# Shaping a nanobody against an AsnC family regulator

The surface this nanobody covers combines a helix, an adjacent strand and nearby loops, with hydrophobic side chains lying between charged ones. It belongs to an AsnC family transcriptional regulator from an unclassified Thermoproteus, and the sequence may be just one domain. Every structure and binding effect here is inferred by computation, not observed in an experiment.

Target: MELLILASHVGRDDRPLLSLAKMPQIKEVHECGGYIVAKARVESLADIRRVADVVRRCPGVLRVEILVRR

Starting nanobody: QVQLVESGGGSVQAGGSLRLSCAASGSTFNIKEMGWFRQAPGKEREGVAALSLSTGSTYYANSVKGRFTVSLDNAKNTVYLQMNSLKPEDTALYYCAALSIYRVSEHHKAVTIYWGQGTQVTVSA

In silico complex, binder last:
Amino acid sequence: MELLILASHVGRDDRPLLSLAKMPQIKEVHECGGYIVAKARVESLADIRRVADVVRRCPGVLRVEILVRR
Amino acid sequence: QVQLVESGGGSVQAGGSLRLSCAASGSTFNIKEMGWFRQAPGKEREGVAALSLSTGSTYYANSVKGRFTVSLDNAKNTVYLQMNSLKPEDTALYYCAALSIYRVSEHHKAVTIYWGQGTQVTVSA
Repeated sequence: MELLILASHVGRDDRPLLSLAKMPQIKEVHECGGYIVAKARVESLADIRRVADVVRRCPGVLRVEILVRR
Repeated sequence: QVQLVESGGGSVQAGGSLRLSCAASGSTFNIKEMGWFRQAPGKEREGVAALSLSTGSTYYANSVKGRFTVSLDNAKNTVYLQMNSLKPEDTALYYCAALSIYRVSEHHKAVTIYWGQGTQVTVSA
């Protein structure tokens, strides 16, 4: 299962990018114009929740959207 | 372009100690963090310890706090993992990782992770 994660974020701190990049499910991490854009590969629906929870706990992250690619 | 070379793995009895080393070479100036991950058979890769090159802050998995210490030799771009009070459940393939951030353009940054080949740690009861 491939995911596209979009997170709006207000900080200039790189810590959210590094935190996401460390997760084994995360394949790419980018920041574009105040948004974090990440690609993930997951094996289960439980992994989707786990990834979302990590993203939401990052400092300065306000909103998280996850798009699932079949 | 970053190459990571790990060393220091091996076999030890429970309660023993090992020190892992990871030397980074190549285009190392963009490296923001270095650290250690491990993967035991049948398990997902998990983070063990990491160190920020910009702040010196360290991070540890709860399962290794108080037993493992990560450190950096800035002059050599080498990170170490001192592993004390080893337990059989610490048995895994240990990977060094280096996290770099590139500014692709004015409004776009990307993270790249470089991985070592892994070094085996085996802890016997």

Numbering runs sequentially along each chain, without an antibody scheme. Mutations always refer to the binder, and the starting design is the first lead.

## L99V, I101V, K109G, V111L

In CDR3, L99 touches target L18 and K22, I101 target D14 and L18, and V111 target L17, A21 and V29. K109 forms salt bridges with target D14 and E31. Would you call this variant a stronger or weaker binder?

Prediction: Much weaker. No reliable pose emerges. Glycine cannot form salt bridges, a plausible cost, though any of the mutations could contribute.

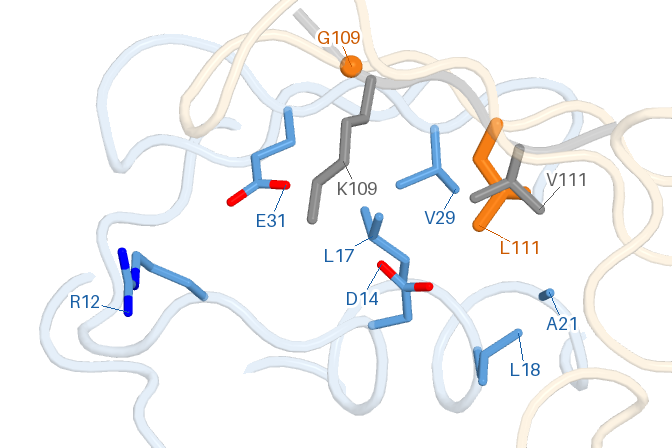
V111L and K109G near target D14, L17, V29 and E31, with old side chains gray, new ones orange and target residues blue. Each close-up shows one of several predicted models, with close polar atoms joined by dashes; only those that persist from model to model count as bonds in the text.

## L99Y, H108F, V111S, I113L

Binder L99, V111 and I113 cover the target helix, with I113 against target A21. H108 hydrogen-bonds to target H30. Would ordering this variant give you a better binder?

Prediction: No, a far worse one. Its placement is uncertain. Serine offers little hydrophobic surface, and phenylalanine cannot keep histidine's side-chain hydrogen bond, so both are suspects.

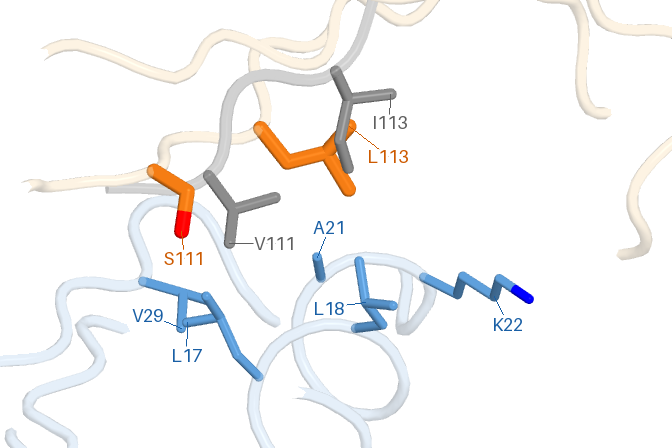
V111S and I113L beside target L17, A21 and V29.

## K32Y, E33S, H108Y, A110I

In CDR1, K32 rests against target L18 and E33 pairs with target K22. In CDR3, H108 meets target H30 and C32, while A110 grazes target V29 and H30. Would this variant bind better or worse than the current lead?

Prediction: Worse. The model settles on no clear pose. Removing the acid opposite target K22 may be part of the reason.

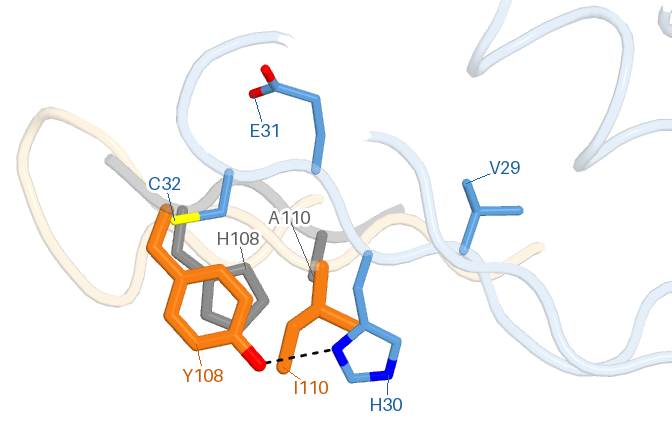
H108Y and A110I along target V29, H30, E31 and C32.

## K109I, V111N

Besides their side-chain contacts, binder K109 and V111 make backbone hydrogen bonds with target E31 and V29, respectively. If these mutations were the only difference, would binding remain the same?

Prediction: No, it would fall sharply. No dependable complex appears. The chemistry seems reversed, with a hydrophobic group facing acids and a polar amide facing a hydrophobic patch.

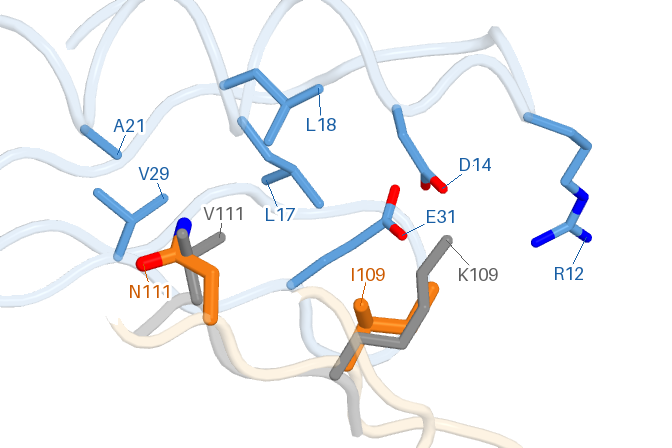
K109I and V111N laid onto the earlier pose, near target D14, L17, V29 and E31.

## E33Q, I101R, H108N, K109H

Binder E33 and K109 supply the salt bridges, I101 touches target D14 and L18, and H108 bonds to target H30. Statement: these mutations would impair recognition. True?

Prediction: True, severely. The binding mode is unresolved. Glutamine is neutral and histidine mostly so, which probably sacrifices charge pairs that the new arginine cannot replace.

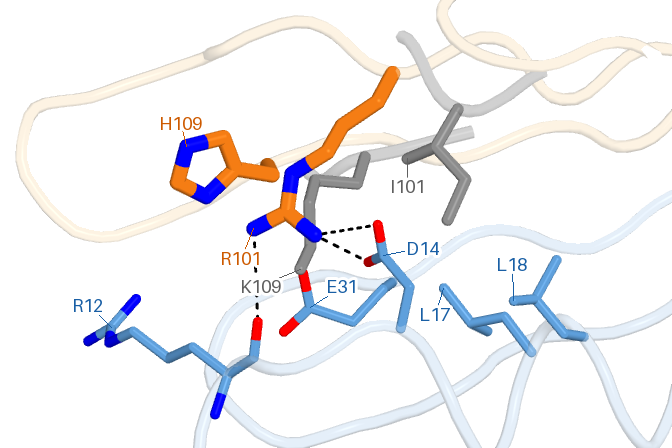
K109H and I101R near target D14, L18 and E31.

## H108T, K109S, A110S, I113F

Binder residues 108 to 110 follow the target strand around H30 and E31, and I113 touches target A21. Is binding impaired by these mutations?

Prediction: Yes, greatly. The nanobody finds no convincing position. Threonine and serine may be too short to replace histidine and lysine, and serine lacks the charge.

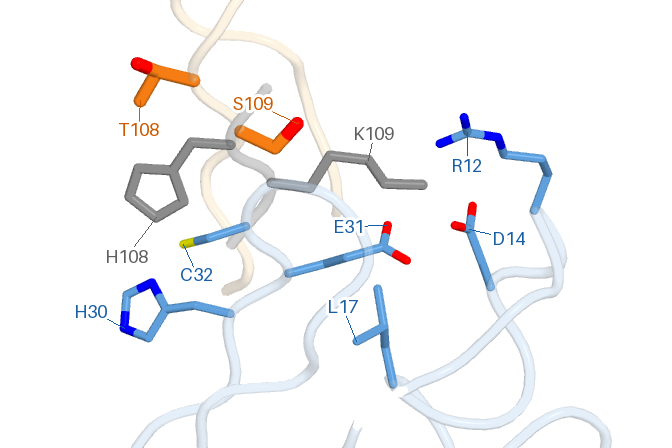
K109S and H108T laid onto the earlier pose, near target D14, H30 and E31.

## E33Q, H108L, A110Y, V111I

Binder E33 pairs with target K22, H108 and A110 lie by target H30, and V111 contacts target L17, A21 and V29. Would you expect a stronger or weaker binder?

Prediction: Far weaker. Docking is uncertain. The mutations remove a charge and a hydrogen-bonding group while adding bulk along the strand, and their effects cannot be separated.

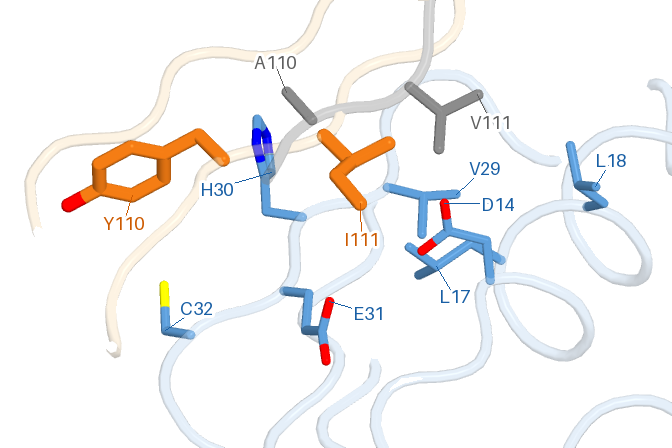
V111I and A110Y beside target L17, V29 and H30.

## E33D, K109R

Binder E33 in CDR1 pairs with target K22, and K109 in CDR3 with target D14 and E31. Would ordering this variant get you a better binder?

Prediction: Yes, a better one, and it becomes the current lead. The salt bridges survive, D33 also nestles against target K22, and binder I101 gains contact with target L17. A shorter acid and arginine's broad charged group may improve the fit, though neither is tested alone.

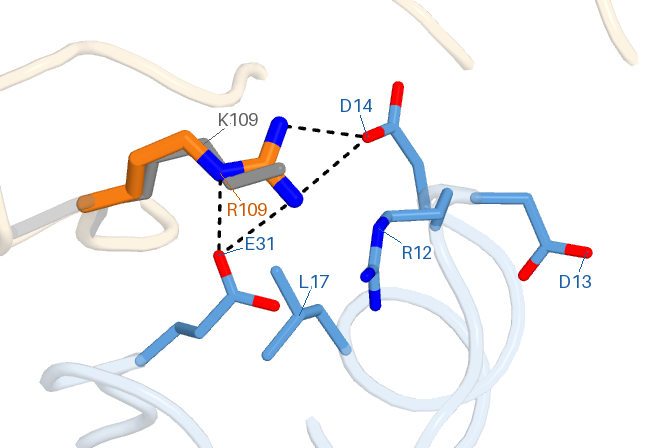
K109R near target R12, D14 and E31.

## K32R, L99F, I101T, R109G

Binder K32, L99 and I101 all touch target L18, while R109 pairs with target D14 and E31. Would this variant bind better or worse than the current lead?

Prediction: Much worse. No trustworthy pose results. Glycine again removes the positive charge at 109, and threonine makes 101 less hydrophobic, which could mask any benefit from the other mutations.

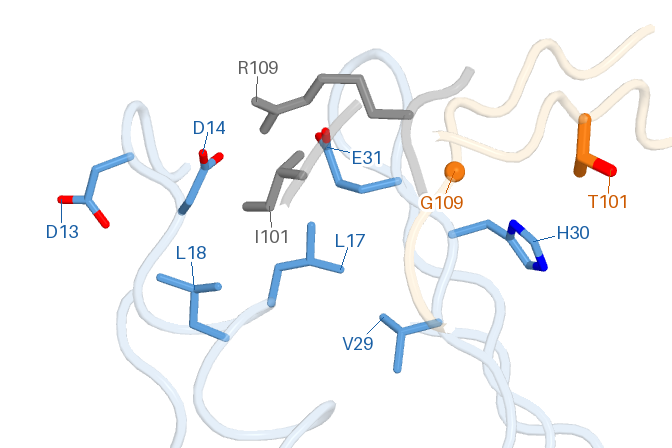
R109G and I101T near target D14, L17, L18 and E31.

## K32R, I113T

Binder K32 lies against target L18, and I113 against target A21. With only these differences, would binding stay the same?

Prediction: No, it would drop steeply. The complex is poorly defined. K32R preserves charge, so the smaller, more polar threonine opposite target A21 seems the likelier cause.

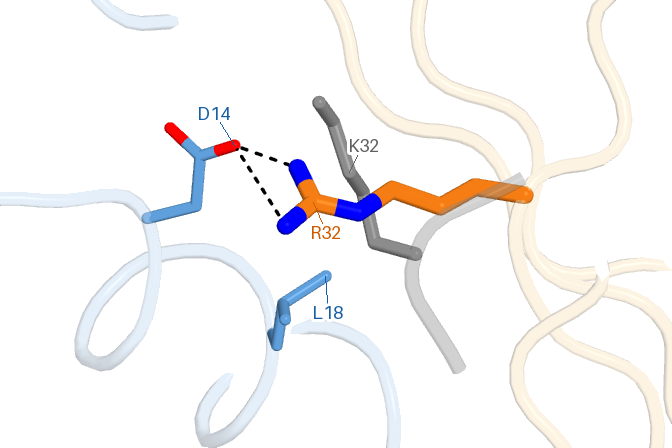
K32R beside target D14 and L18.

## K32T, I101N, R109E, I113L

Binder K32, I101 and I113 line the target helix, and R109 bridges target D14 and E31. Statement: this set would impair recognition. True?

Prediction: True, and by a lot. No clear arrangement emerges. Glutamate at 109 would likely repel both target acids, while asparagine at 101 gives up hydrophobic contact.

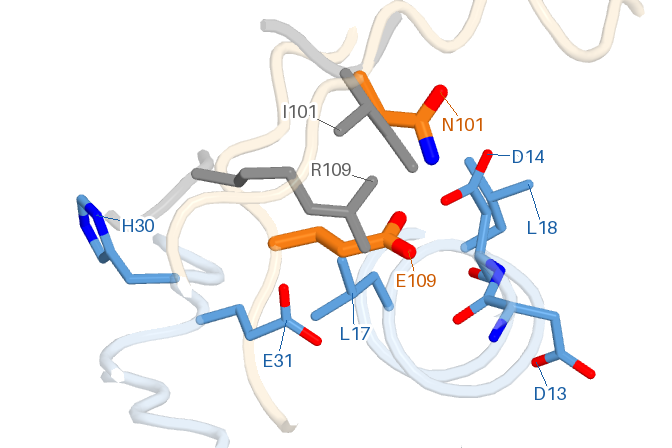
R109E and I101N laid onto the earlier pose, near target D14, L18 and E31.

## F29S, K32R, Y59I, L99F

Binder F29 in CDR1 and Y59 in CDR2 have no lasting target contact. K32 touches target L18, and L99 target L18 and K22. Is binding impaired?

Prediction: Not at all; it is enhanced, making this the current lead. R32 keeps target L18 and adds a salt bridge to target D14. F99 rests against target A21 and K22, I59 brushes target K22, and S29 makes no steady contact.

The added charge pair and aromatic surface plausibly help. K32R and L99F also appear in earlier losing variants, suggesting that their companion mutations were responsible there.

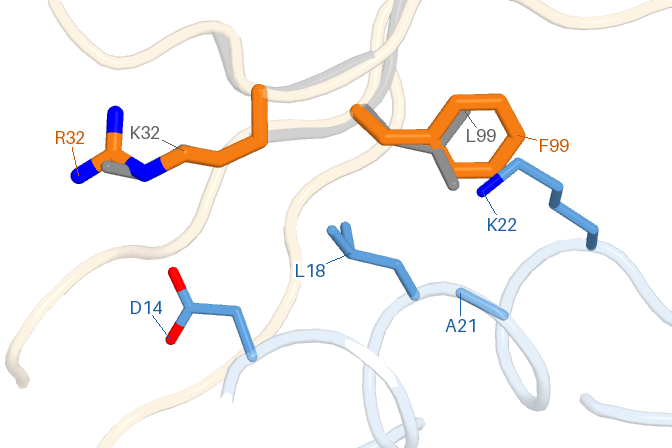
L99F and K32R beside target D14, L18, A21 and K22.

## D33N, R103K, H108Y, R109Y

Binder D33 pairs with target K22, H108 bonds to target H30, and R109 pairs with target D14 and E31. Both R103 and R109 sit near the like-charged target R12. Stronger or weaker?

Prediction: Much weaker. The pose is unreliable. Any relief from repulsion is probably outweighed by neutralizing positions 33 and 109.

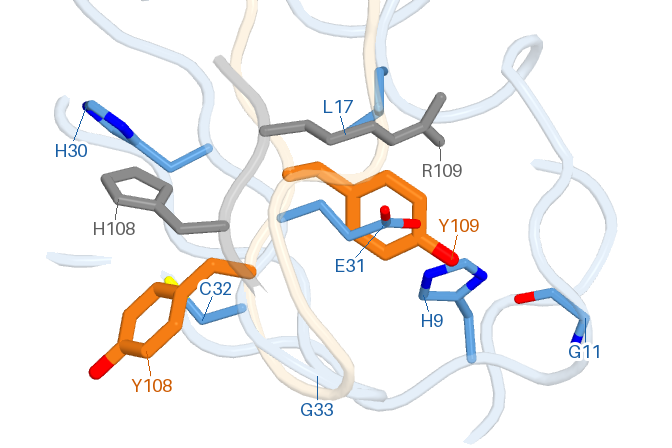
R109Y and H108Y laid onto the earlier pose, near target H30, E31 and C32.

## D33F, A50Y, H107K, A110Q

Binder D33 and CDR2's A50 contact target K22. H107 makes a backbone hydrogen bond with target G33, and A110 touches target H30. Would ordering this variant give you a better binder?

Prediction: No, a far worse one. Y50, K107 and Q110 keep their predecessors' contacts, but F33 trades the salt bridge for contact with target L18. Binder F99 also gains that leucine, while R32 and I101 lose it. The missing charge pair and rearranged packing probably outweigh R109 moving clear of target R12.

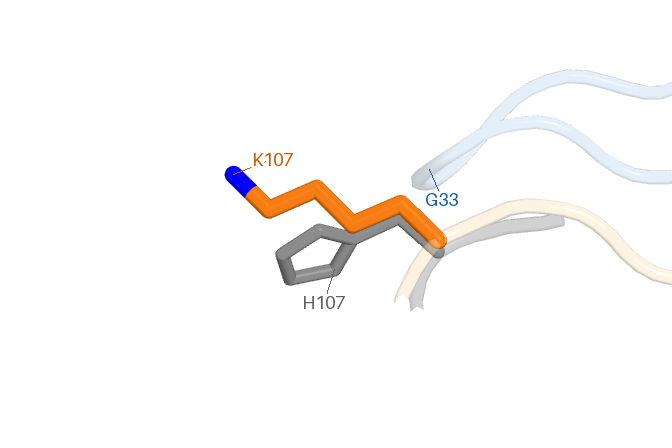
H107K beside target G33.

## I59W, F99E, I101V, R109K

Binder I59 grazes target K22, F99 covers target A21 and K22, I101 meets target D14 and L18, and R109 pairs with target D14 and E31. Better or worse than the current lead?

Prediction: Far worse. The model cannot place it confidently. Lysine at 109 makes the salt bridges in the starting design, so suspicion falls more on the others, especially a charged glutamate replacing the ring at 99.

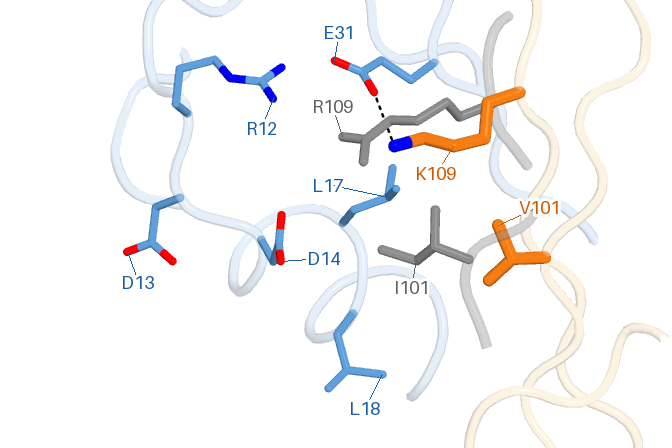
R109K and I101V near target D14, L18 and E31.

## R32F, D33Y, H108Q, I113F

Binder R32 and D33 pair with target D14 and K22, respectively. H108 bonds to target H30, and I113 touches target A21. Would binding remain the same?

Prediction: No, it would decrease greatly. No well-defined pose appears. Aromatic rings cannot reproduce the CDR1 salt bridges, and phenylalanine at 113 may fit poorly.

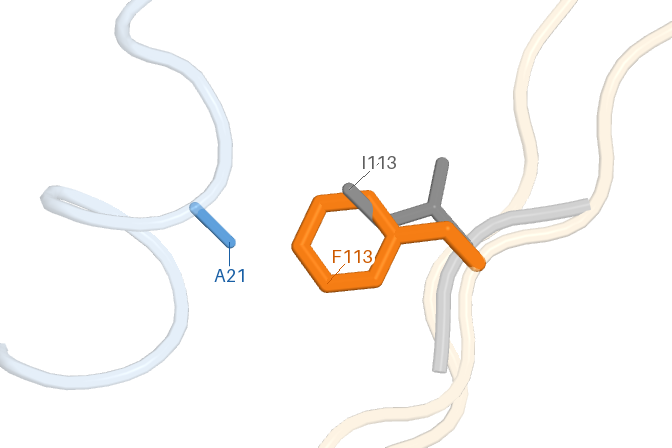
I113F laid onto the earlier pose, beside target A21.

## R32I, F99S, R109H, A110S

Binder R32 and R109 share target D14, F99 covers target A21 and K22, and A110 meets target H30. Statement: recognition would be impaired. True?

Prediction: True, badly impaired. The placement is doubtful. Target D14 loses its arginine partners and the helix loses an aromatic cover, both plausible costs.

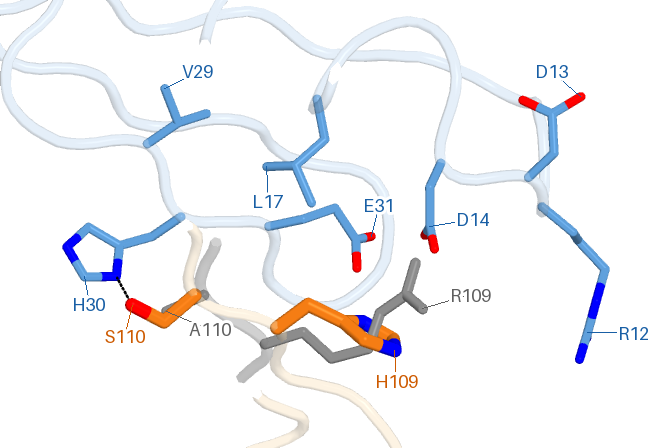
R109H and A110S near target D14, H30 and E31.

## T28L, S100A, V104Y, T112Q

Binder T28 lies in CDR1, and S100, V104 and T112 in CDR3. None touches the target consistently. Is binding impaired by these mutations?

Prediction: No, it improves, and this becomes the current lead. The new residues make no steady target contact either, although binder R109 no longer sits close to target R12. A subtle change in loop shape is possible, but direct contacts do not explain the gain.

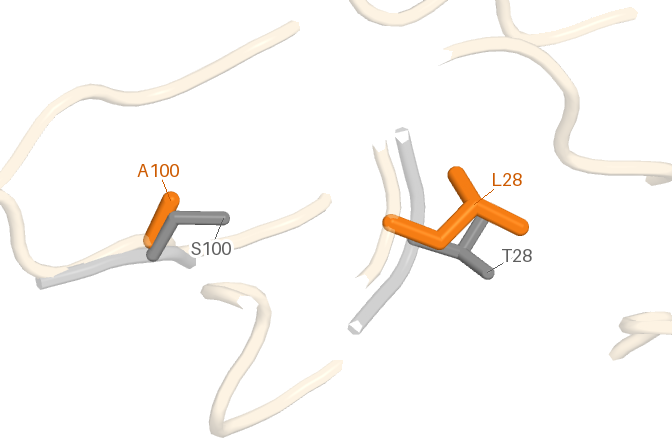
T28L and S100A, with no target residue close enough to draw.

## D33N, A50V, I59E, R109L

Binder D33, A50 and, marginally, I59 surround target K22, while R109 pairs with target D14 and E31. Would you call the result stronger or weaker?

Prediction: Much weaker. E59 forms a salt bridge with target K22 and V50 keeps contact there, but N33 only skims target L18 and K22. L109 keeps the backbone bond to target E31 and touches target L17, which binder I101 loses. The new charge pair apparently cannot repay those lost at 33 and 109.

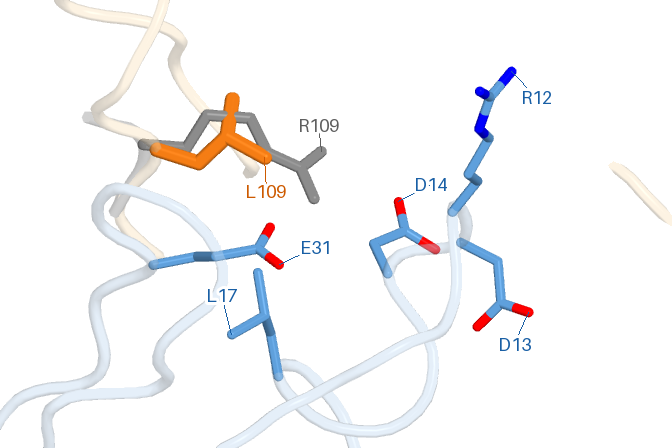
R109L near target D14, L17 and E31.

## What this target wants from a binder

The best design carries E33D and K109R, then F29S, K32R, Y59I and L99F, then T28L, S100A, V104Y and T112Q. It is predicted to bind far better than the start, with moderate confidence in the modelled interface.

Final design: QVQLVESGGGSVQAGGSLRLSCAASGSLSNIRDMGWFRQAPGKEREGVAALSLSTGSTIYANSVKGRFTVSLDNAKNTVYLQMNSLKPEDTALYYCAAFAIYRYSEHHRAVQIYWGQGTQVTVSA

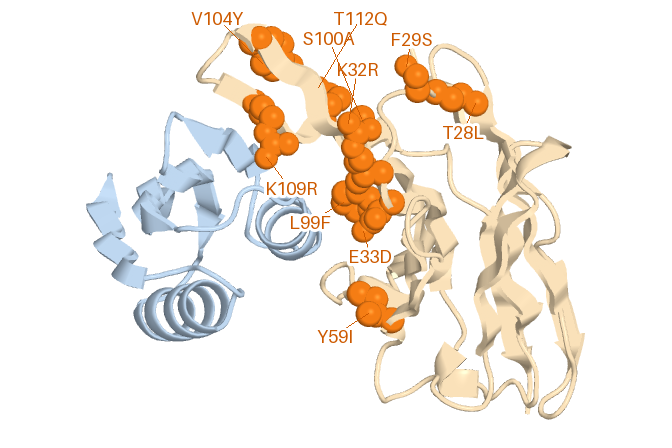
The whole final complex, with the target pale blue, the binder pale orange and side chains that differ from the start as orange spheres.

The predictions favor complementary charges around a hydrophobic center. Binder R32 and R109 engage target D14, with R109 also pairing with target E31. An acid at binder 33, aspartate in the best design, meets target K22, flanked by framework F37 and A50. Between these charges, binder F99, I101, V111 and I113 cover the helix face formed by target L17, L18 and A21.

They also favor keeping CDR3 along the target strand and adjoining loop. Binder H107, R109 and V111 make backbone hydrogen bonds to target G33, E31 and V29, respectively, while H108 and a small A110 meet target H30.

The changes to avoid, by these predictions, are removing the charge at binder 33 or 109, putting polar side chains at 99, 101, 111 or 113, and replacing H108. Every variant tests several mutations together, so these preferences are inferred from patterns rather than established one position at a time.